# Designing a minibinder for a Hexamita Longin domain protein

The target is the FUZ/MON1/HPS1 first Longin domain-containing protein from Hexamita inflata.

Target sequence: MIHRLVYYLDTQKSPICDLSFTKDIVSDVGALMNTFKALQKFSAQTAHQNLVKTQFIKNQQTYSAVIFFKENQTALFVVSEATDAFEQKLQKVSEKMFNLKQNERIREEVVEVLKNELE

Starting minibinder: SEEEEVVELFRELKKVMEDIEEVILTFRPLKKVSPETLRDFRRQLKEILGGIVKVEVIFENKKEEEEN

Here is the predicted structure of the unmutated complex.
């Protein structure tokens, strides 16, 4: 159900981690990150709006980028289905991720959070 | 400009996510804004991105987040 998780800081060019779980739907995570960074900045400044989801319709199939923010941290989940209940579960995952200590094991700790909250 | 940056990055995104036919953007308010502001913003997004991909915009309310 989760295809990709991109966890990044607004101030950094590279993500903290980029985890691919299923099919490769996005060939360039940098393009995805940079687009959402720019769009979020634009929407916040222009209309005081926070971008929370982007749905892509591709070959009659829908993929969703569900987006969570805290301070300068962003968690971007690419999923096939984005029900309200699943989004609330992803919100809990993001909150736990945002509390993780930034160290060399961050990728492994993110994977553990995902396993604990989504299993 | 900020508008031009968004357009350029969306063109790049479309290249890496081939065969995208439509994009639906969902927003939640950071603060209270007028209906006119939202209407103008929707029009602006459709104008700047509509040449790249079909764009739909959803503005959510904060109703469920305020139950506490």
């Amino acid at each position: 159900m989760i295809h990709r998780l991109v966890y990044y800081l607004d101030t950094q060019k590279s993500p903290i981690c980029d985890l691919s779980f299923t099919k490769d739907i996005v060939s360039d995570v940098g393009a995805l990150m940079n687009t959402f960074k720019a769009l979020q900045k634009f929407s916040a400044q222009t209309a005081h709006q926070n971008l929370v989801k982007t749905q892509f319709i591709k070959n009659q199939q829908t993929y969703s980028a569900v987006i969570f923010f805290k301070e300068n941290q962003t968690a971007l989940f690419v999923v096939s289905e984005a029900t309200d209940a699943f989004e609330q579960k992803l919100q809990k995952v993001s909150e736990k991720m945002f509390n993780l200590k930034q160290n060399e094991r961050i990728r492994e700790e993110v994977v553990e959070v995902l396993k604990n909250e989504l299993e | 400009s900020e508008e031009e940056e968004v357009v350029e990055l969306f063109r790049e995104l479309k290249k890496v996510m081939e065969d995208i036919e439509e994009v639906i953007l969902t927003f939640r308010p950071l603060k209270k804004v007028s209906p006119e502001t939202l209407r103008d913003f929707r029009r602006q997004l459709k104008e700047i991105l509509g040449g790249i991909v079909k764009v739909e915009v959803i503005f959510e309310n904060k109703k469920e987040e305020e139950e506490n």

Every structure and effect described here comes from computational prediction, not measurement.

## The binder's first strand, first helix and loops

The first trial puts lysine in place of the binder's Arg28, and the swap is predicted to leave an equally good binder. Both residues form a backbone hydrogen bond with target Asn50 and rest against target Val52, so one long, positive side chain seems to substitute for another. The starting design remains the current lead.

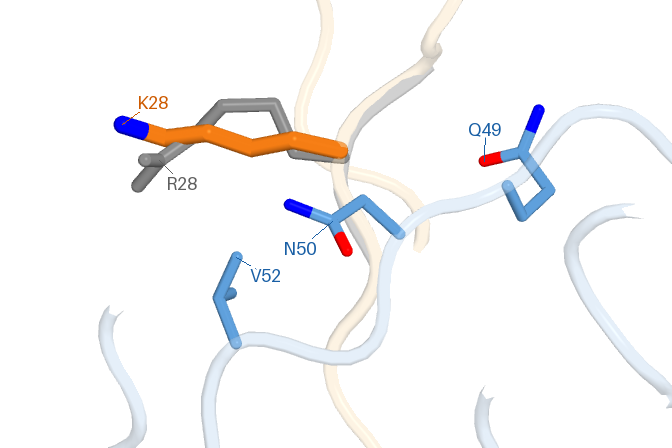
Lysine in place of Arg28, with the old side chain gray, the new one orange, and target Gln49, Asn50 and Val52 blue. The close-ups each come from a single predicted structure, whose polar contacts are dashed; some don't hold up in repeat predictions, and the text doesn't count them.

Next come arginine in place of Glu12, lysine in place of Leu13 and phenylalanine in place of Leu45. The predicted outcome is far looser binding than the current lead's. In the first helix, Arg12 removes a like-charge pairing with target Asp28 but finds no steady contact, while Lys13 loses target Leu32. In the second, Phe45 keeps target Phe42 and adds Leu39. Burying lysine's charge in a greasy patch is a plausible cause, though no mutation is tested alone.

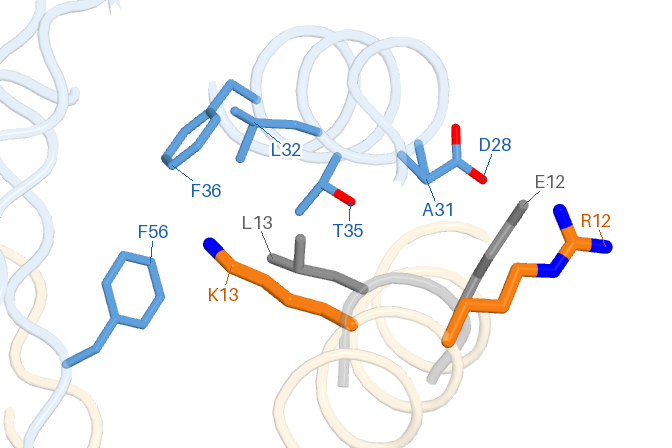
Lysine in place of Leu13 and arginine in place of Glu12, near target Asp28, Ala31, Leu32, Thr35 and Phe56.

Once isoleucine is in place of Leu30, the binder is expected to bind as before. This loop position keeps its backbone hydrogen bond to target His48 and still nestles against target Ala44, Gln49 and Asn50.

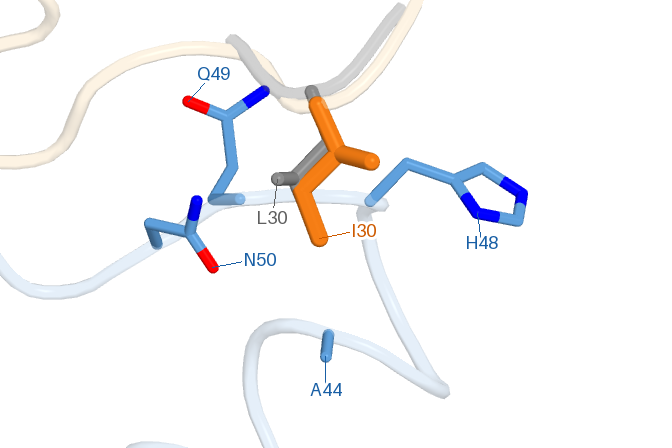
Isoleucine in place of Leu30, beside target Ala44, His48, Gln49 and Asn50.

Swapping in glutamine in place of Leu9 gives a stronger predicted binder, which becomes the current lead. Like leucine, this first-helix glutamine touches target Asn34 and Thr35, with a hydrogen bond to Thr35 involving the backbone. An amide may suit these polar neighbours better. Contacts also shift along the helix: binder Glu2, Phe10 and Leu13 gain target Phe42, Leu39 and Ala31, respectively, while binder Val16 loses Ala31.

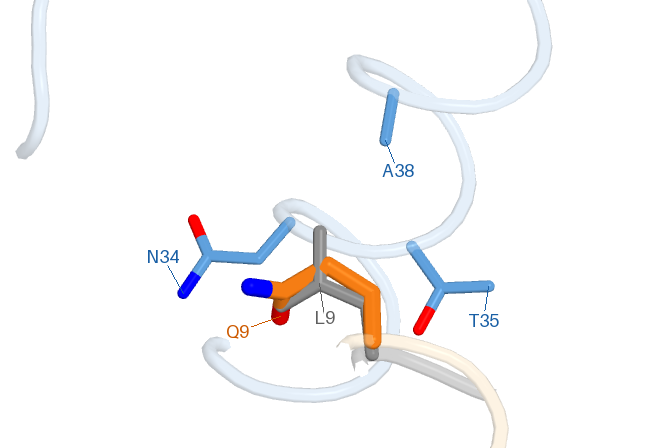
Glutamine in place of Leu9, facing target Asn34, Thr35 and Ala38.

With alanine in place of Val16, the prediction is a binder on par with the current lead. At the end of the first helix, alanine still touches target Asp28 and adds backbone hydrogen bonding to target Ser27, to no evident benefit.

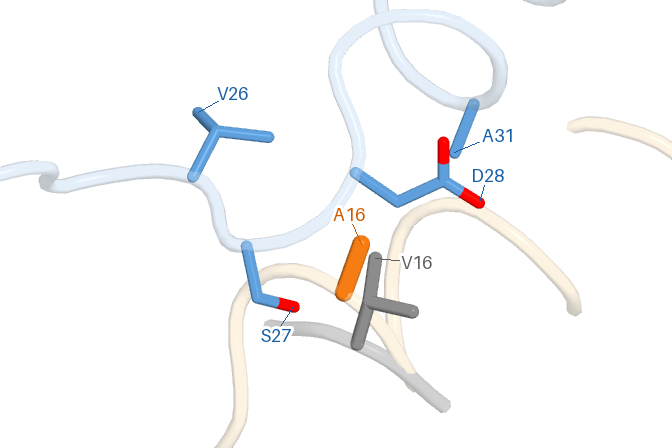
Alanine in place of Val16, near target Val26, Ser27, Asp28 and Ala31.

Once the first strand carries lysine in place of Glu22, isoleucine in place of Thr26 and alanine in place of Pro29, modelled binding stays much as it was. Backbone hydrogen bonds persist from Lys22 to target Ile57 and from Ile26 to target Val52 and Lys53. Ile26 also reaches target Gln55, while Ala29 stays at the fringe.

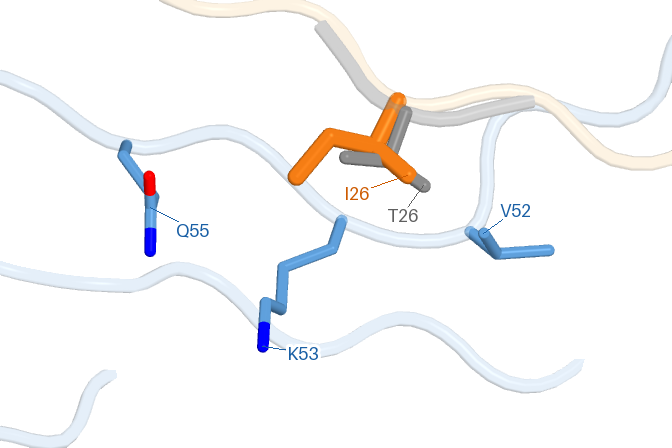
Isoleucine in place of Thr26, alongside target Val52, Lys53 and Gln55.

## Around the target's Phe42 and Gln49, and beyond

Putting serine in place of Phe41 is predicted to leave a weaker binder. From the binder's second helix, the ring lies against target Phe42, Ser43, Thr46, Ala47 and Gln49, whereas serine only grazes Ala47. Binder Glu3 and Ile48 lose target Phe42 too. A small, polar side chain probably cannot fill the space the ring vacates.

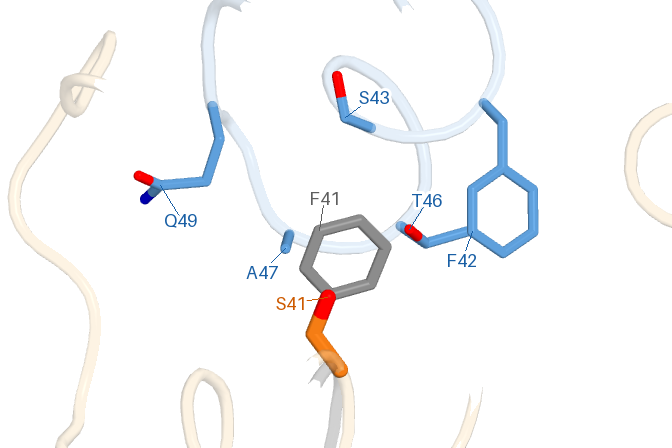
Serine in place of Phe41, among target Phe42, Ser43, Thr46, Ala47 and Gln49.

Lysine in place of Arg28 returns, now alongside Gln9, and computed binding is level with the current lead's. The backbone bond to target Asn50 and the contact with target Val52 again survive.

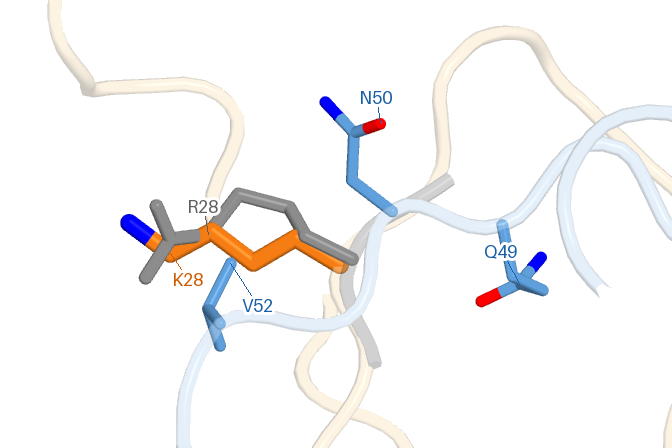
Lysine in place of Arg28, next to target Gln49, Asn50 and Val52.

Once alanine alone stands in place of Pro29, the binder is expected to hold on as before. Either residue only brushes target His48 and Gln49, and proline's rigid ring appears dispensable here.

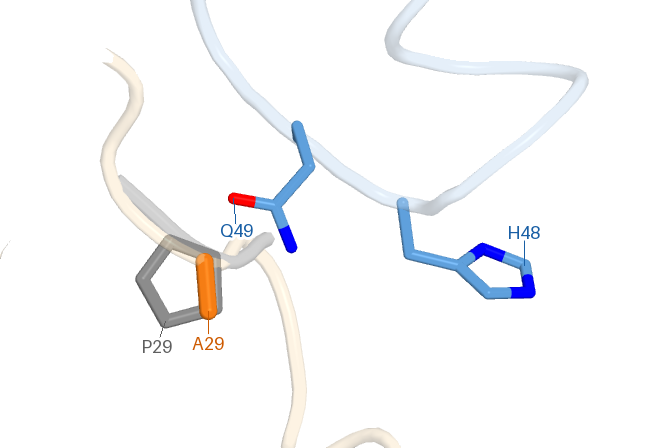
Alanine in place of Pro29, near target His48 and Gln49.

Swapping in leucine in place of Glu2 leaves a binder of similar predicted strength. This first-helix position gives up a salt bridge with target Lys41, still touches that residue and target Phe42, and adds Gln45. The new packing may offset the lost charge pair.

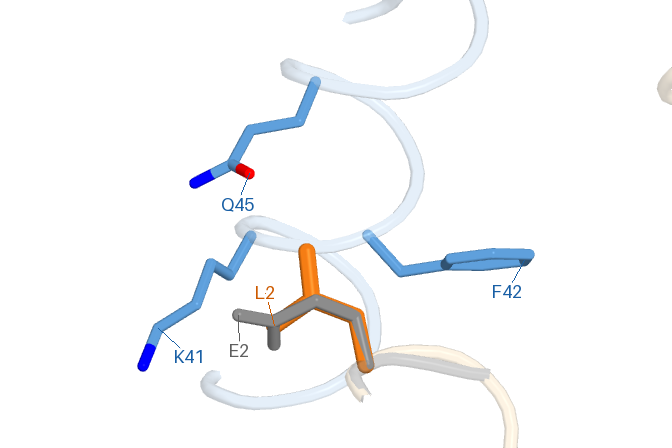
Leucine in place of Glu2, beside target Lys41, Phe42 and Gln45.

For proline in place of Lys62, the forecast is binding on par with the current lead. Proline can disrupt helices, but this position in the binder's third helix has no lasting target contact before or after.

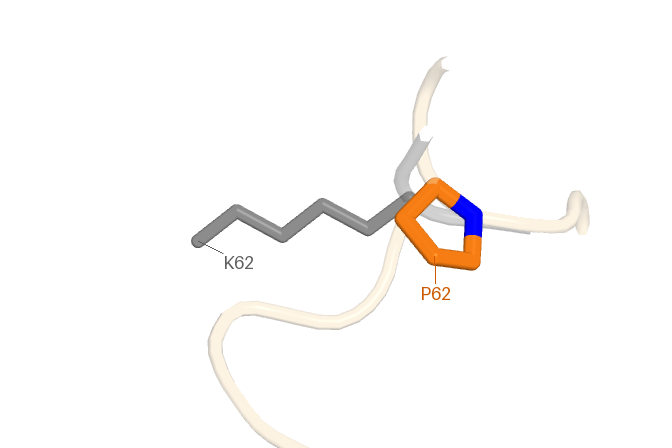
Proline in place of Lys62, with no target residue close enough to draw.

## Along the paired strands and their flanks

Once the binder has isoleucine in place of Leu25, glutamine in place of Pro29 and methionine in place of Leu38, it is predicted to bind about as before. Ile25 keeps target Leu39 but loses Leu51 and Thr54, Met38 scarcely reaches target Gln49, and Gln29 remains peripheral. Binder Phe27 trades target Asn50 for Leu39, which may partly compensate.

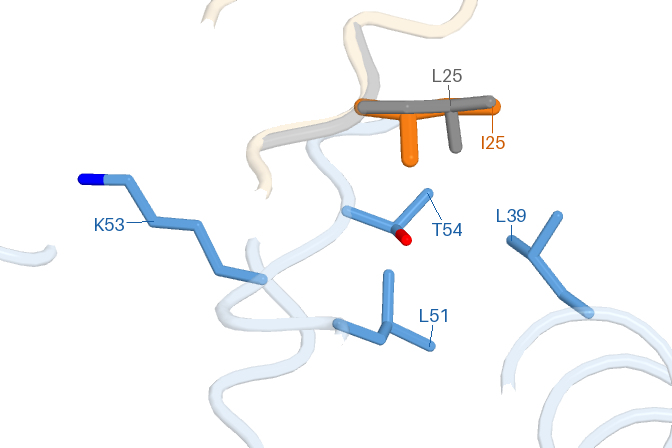
Isoleucine in place of Leu25, among target Leu39, Leu51, Lys53 and Thr54.

Putting lysine in place of Glu22 by itself leaves an equally good binder in the prediction. Packing and backbone bonding to target Ile57 survive the charge reversal, suggesting that charge matters little here.

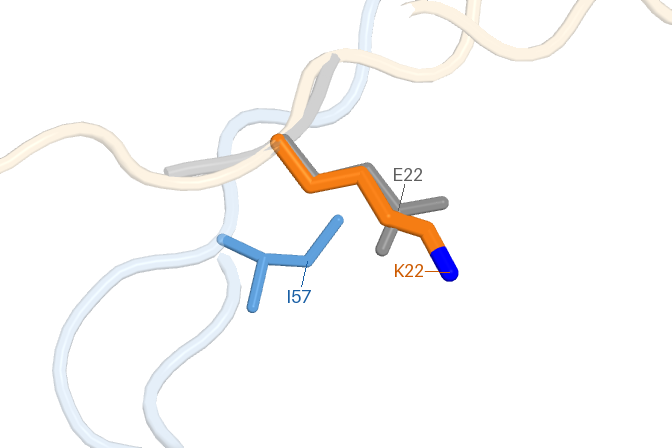
Lysine in place of Glu22, next to target Ile57.

With valine in place of Ile24, expected binding roughly matches the current lead's. The shorter side chain loses target Ile57 but keeps its contact and backbone bond with target Gln55. Both residues are beta-branched, a shape that suits strands.

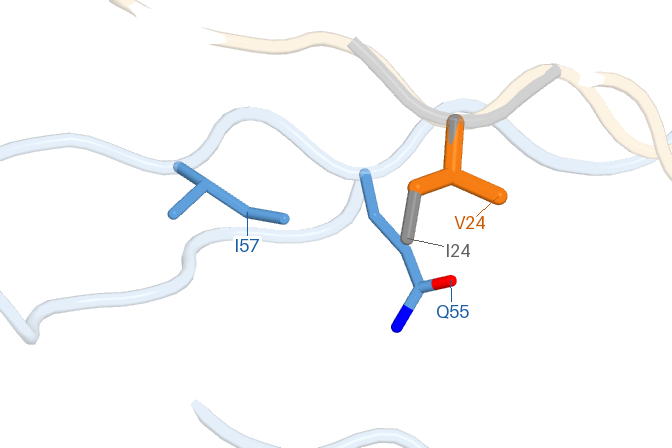
Valine in place of Ile24, alongside target Gln55 and Ile57.

Once isoleucine sits in place of Val23, modelled binding is essentially unchanged. The larger side chain still leans on target Phe56, while binder Leu13 loses touch with that ring at no apparent cost.

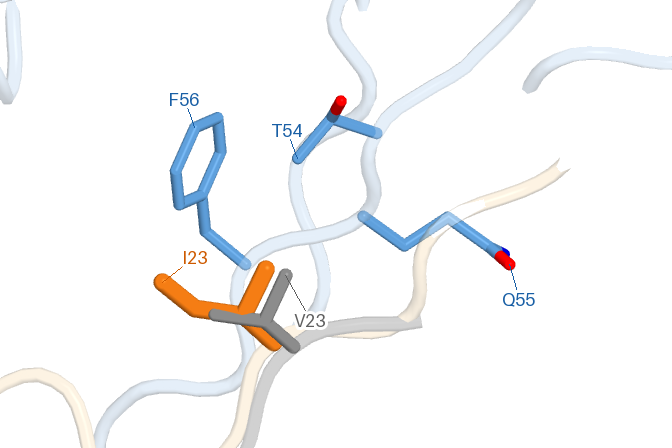
Isoleucine in place of Val23, near target Thr54, Gln55 and Phe56.

Swapping in valine in place of both Ile24 and Thr26, plus isoleucine in place of Leu30, is predicted to leave a comparable binder. Some packing goes, including that of position 24 on target Ile57. The backbone bonds to target Gln55, Val52, Lys53 and His48 remain, which may explain the tolerance.

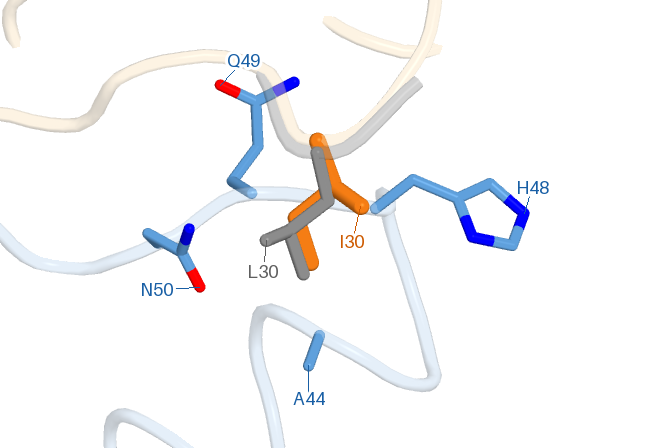
Isoleucine in place of Leu30, with target Ala44, His48, Gln49 and Asn50.

The next trial combines aspartate in place of Met17, valine in place of Ile24 and lysine in place of Arg28. The predicted outcome is tighter binding than the current lead's, and all three are carried forward. In the outgoing lead, loop residue Met17 has no steady target contact, whereas Asp17 forms a salt bridge with target Lys58 and a hydrogen bond with target Tyr63. Val24 again loses target Ile57, and Lys28 keeps arginine's contacts. Those two each made little difference alone, which points toward the aspartate, but it is never tested separately and a joint effect remains possible.

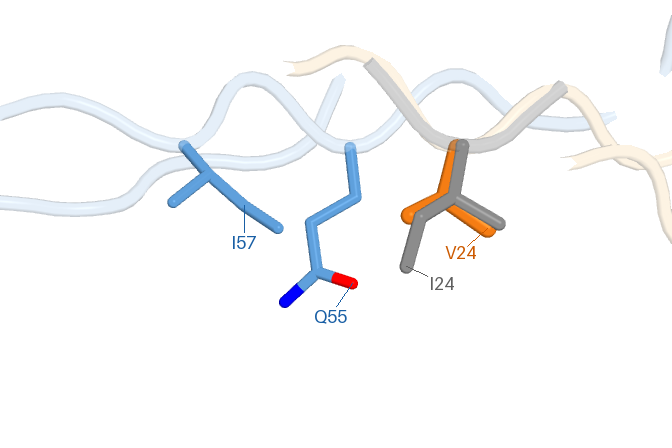
Valine in place of Ile24, beside target Gln55 and Ile57.

Once this lead takes leucine in place of Glu2 and isoleucine in place of both Val23 and Thr26, it is expected to bind much as before. Leu2 trades the salt bridge with target Lys41 for contact with Gln45, Ile23 stays on target Phe56, and Ile26 adds target Gln55. Losses elsewhere, including binder Leu13's contact with Phe56, may cancel the extra packing. These mutations are not kept.

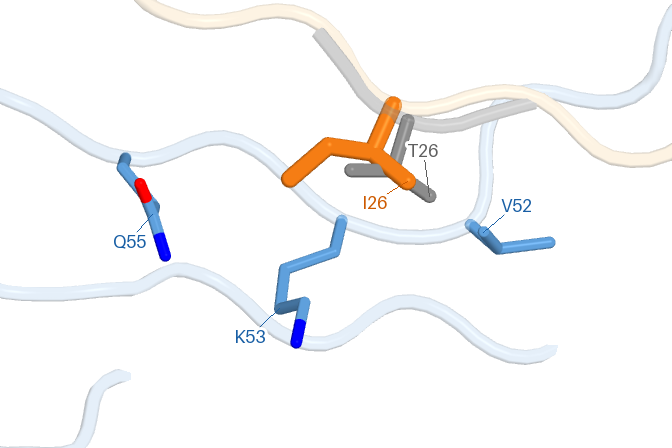
Isoleucine in place of Thr26, near target Val52, Lys53 and Gln55.

## The whole interface

The best design carries glutamine in place of Leu9, aspartate in place of Met17, valine in place of Ile24 and lysine in place of Arg28. It is predicted to bind more tightly than the starting design, through a confidently modelled interface.

Final sequence: SEEEEVVEQFRELKKVDEDIEEVVLTFKPLKKVSPETLRDFRRQLKEILGGIVKVEVIFENKKEEEEN

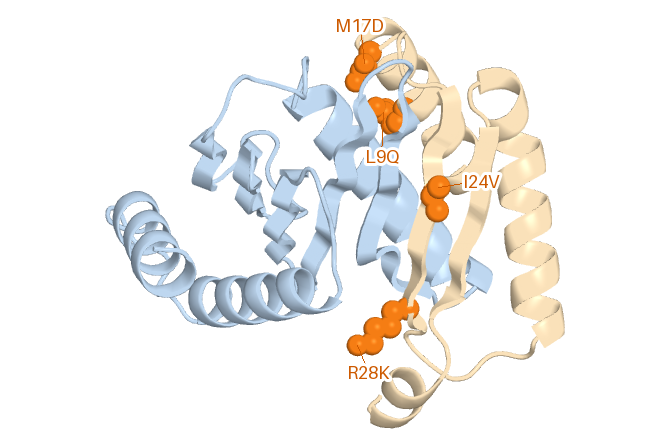
The final complex, with the target pale blue, the binder pale orange and the side chains that differ from the start as orange spheres.

The predictions favor a binder that pairs its backbone with the target's, from target His48 to Ile57. Binder positions 22, 24, 26, 28 and 30 keep those bonds through every substitution tried. Position 22 accepts either charge, 24 and 26 take beta-branched residues, 28 takes arginine or lysine, and 30 takes leucine or isoleucine. Extra hydrophobic bulk at 23 or 26 brings no clear gain.

They also favor hydrophobic cover beside that strand: a large side chain such as Phe41 against the target's Phe42 to Gln49 stretch, and probably a nonpolar one such as Leu13 near target Leu32 and Phe56. Where the target is polar, they favor polar partners, with glutamine at binder position 9 beside target Asn34 and Thr35 and, less certainly, aspartate at 17 facing target Lys58 and Tyr63. They argue against shrinking binder Phe41 to serine, and against combining positive charges at binder positions 12 and 13 with phenylalanine at 45.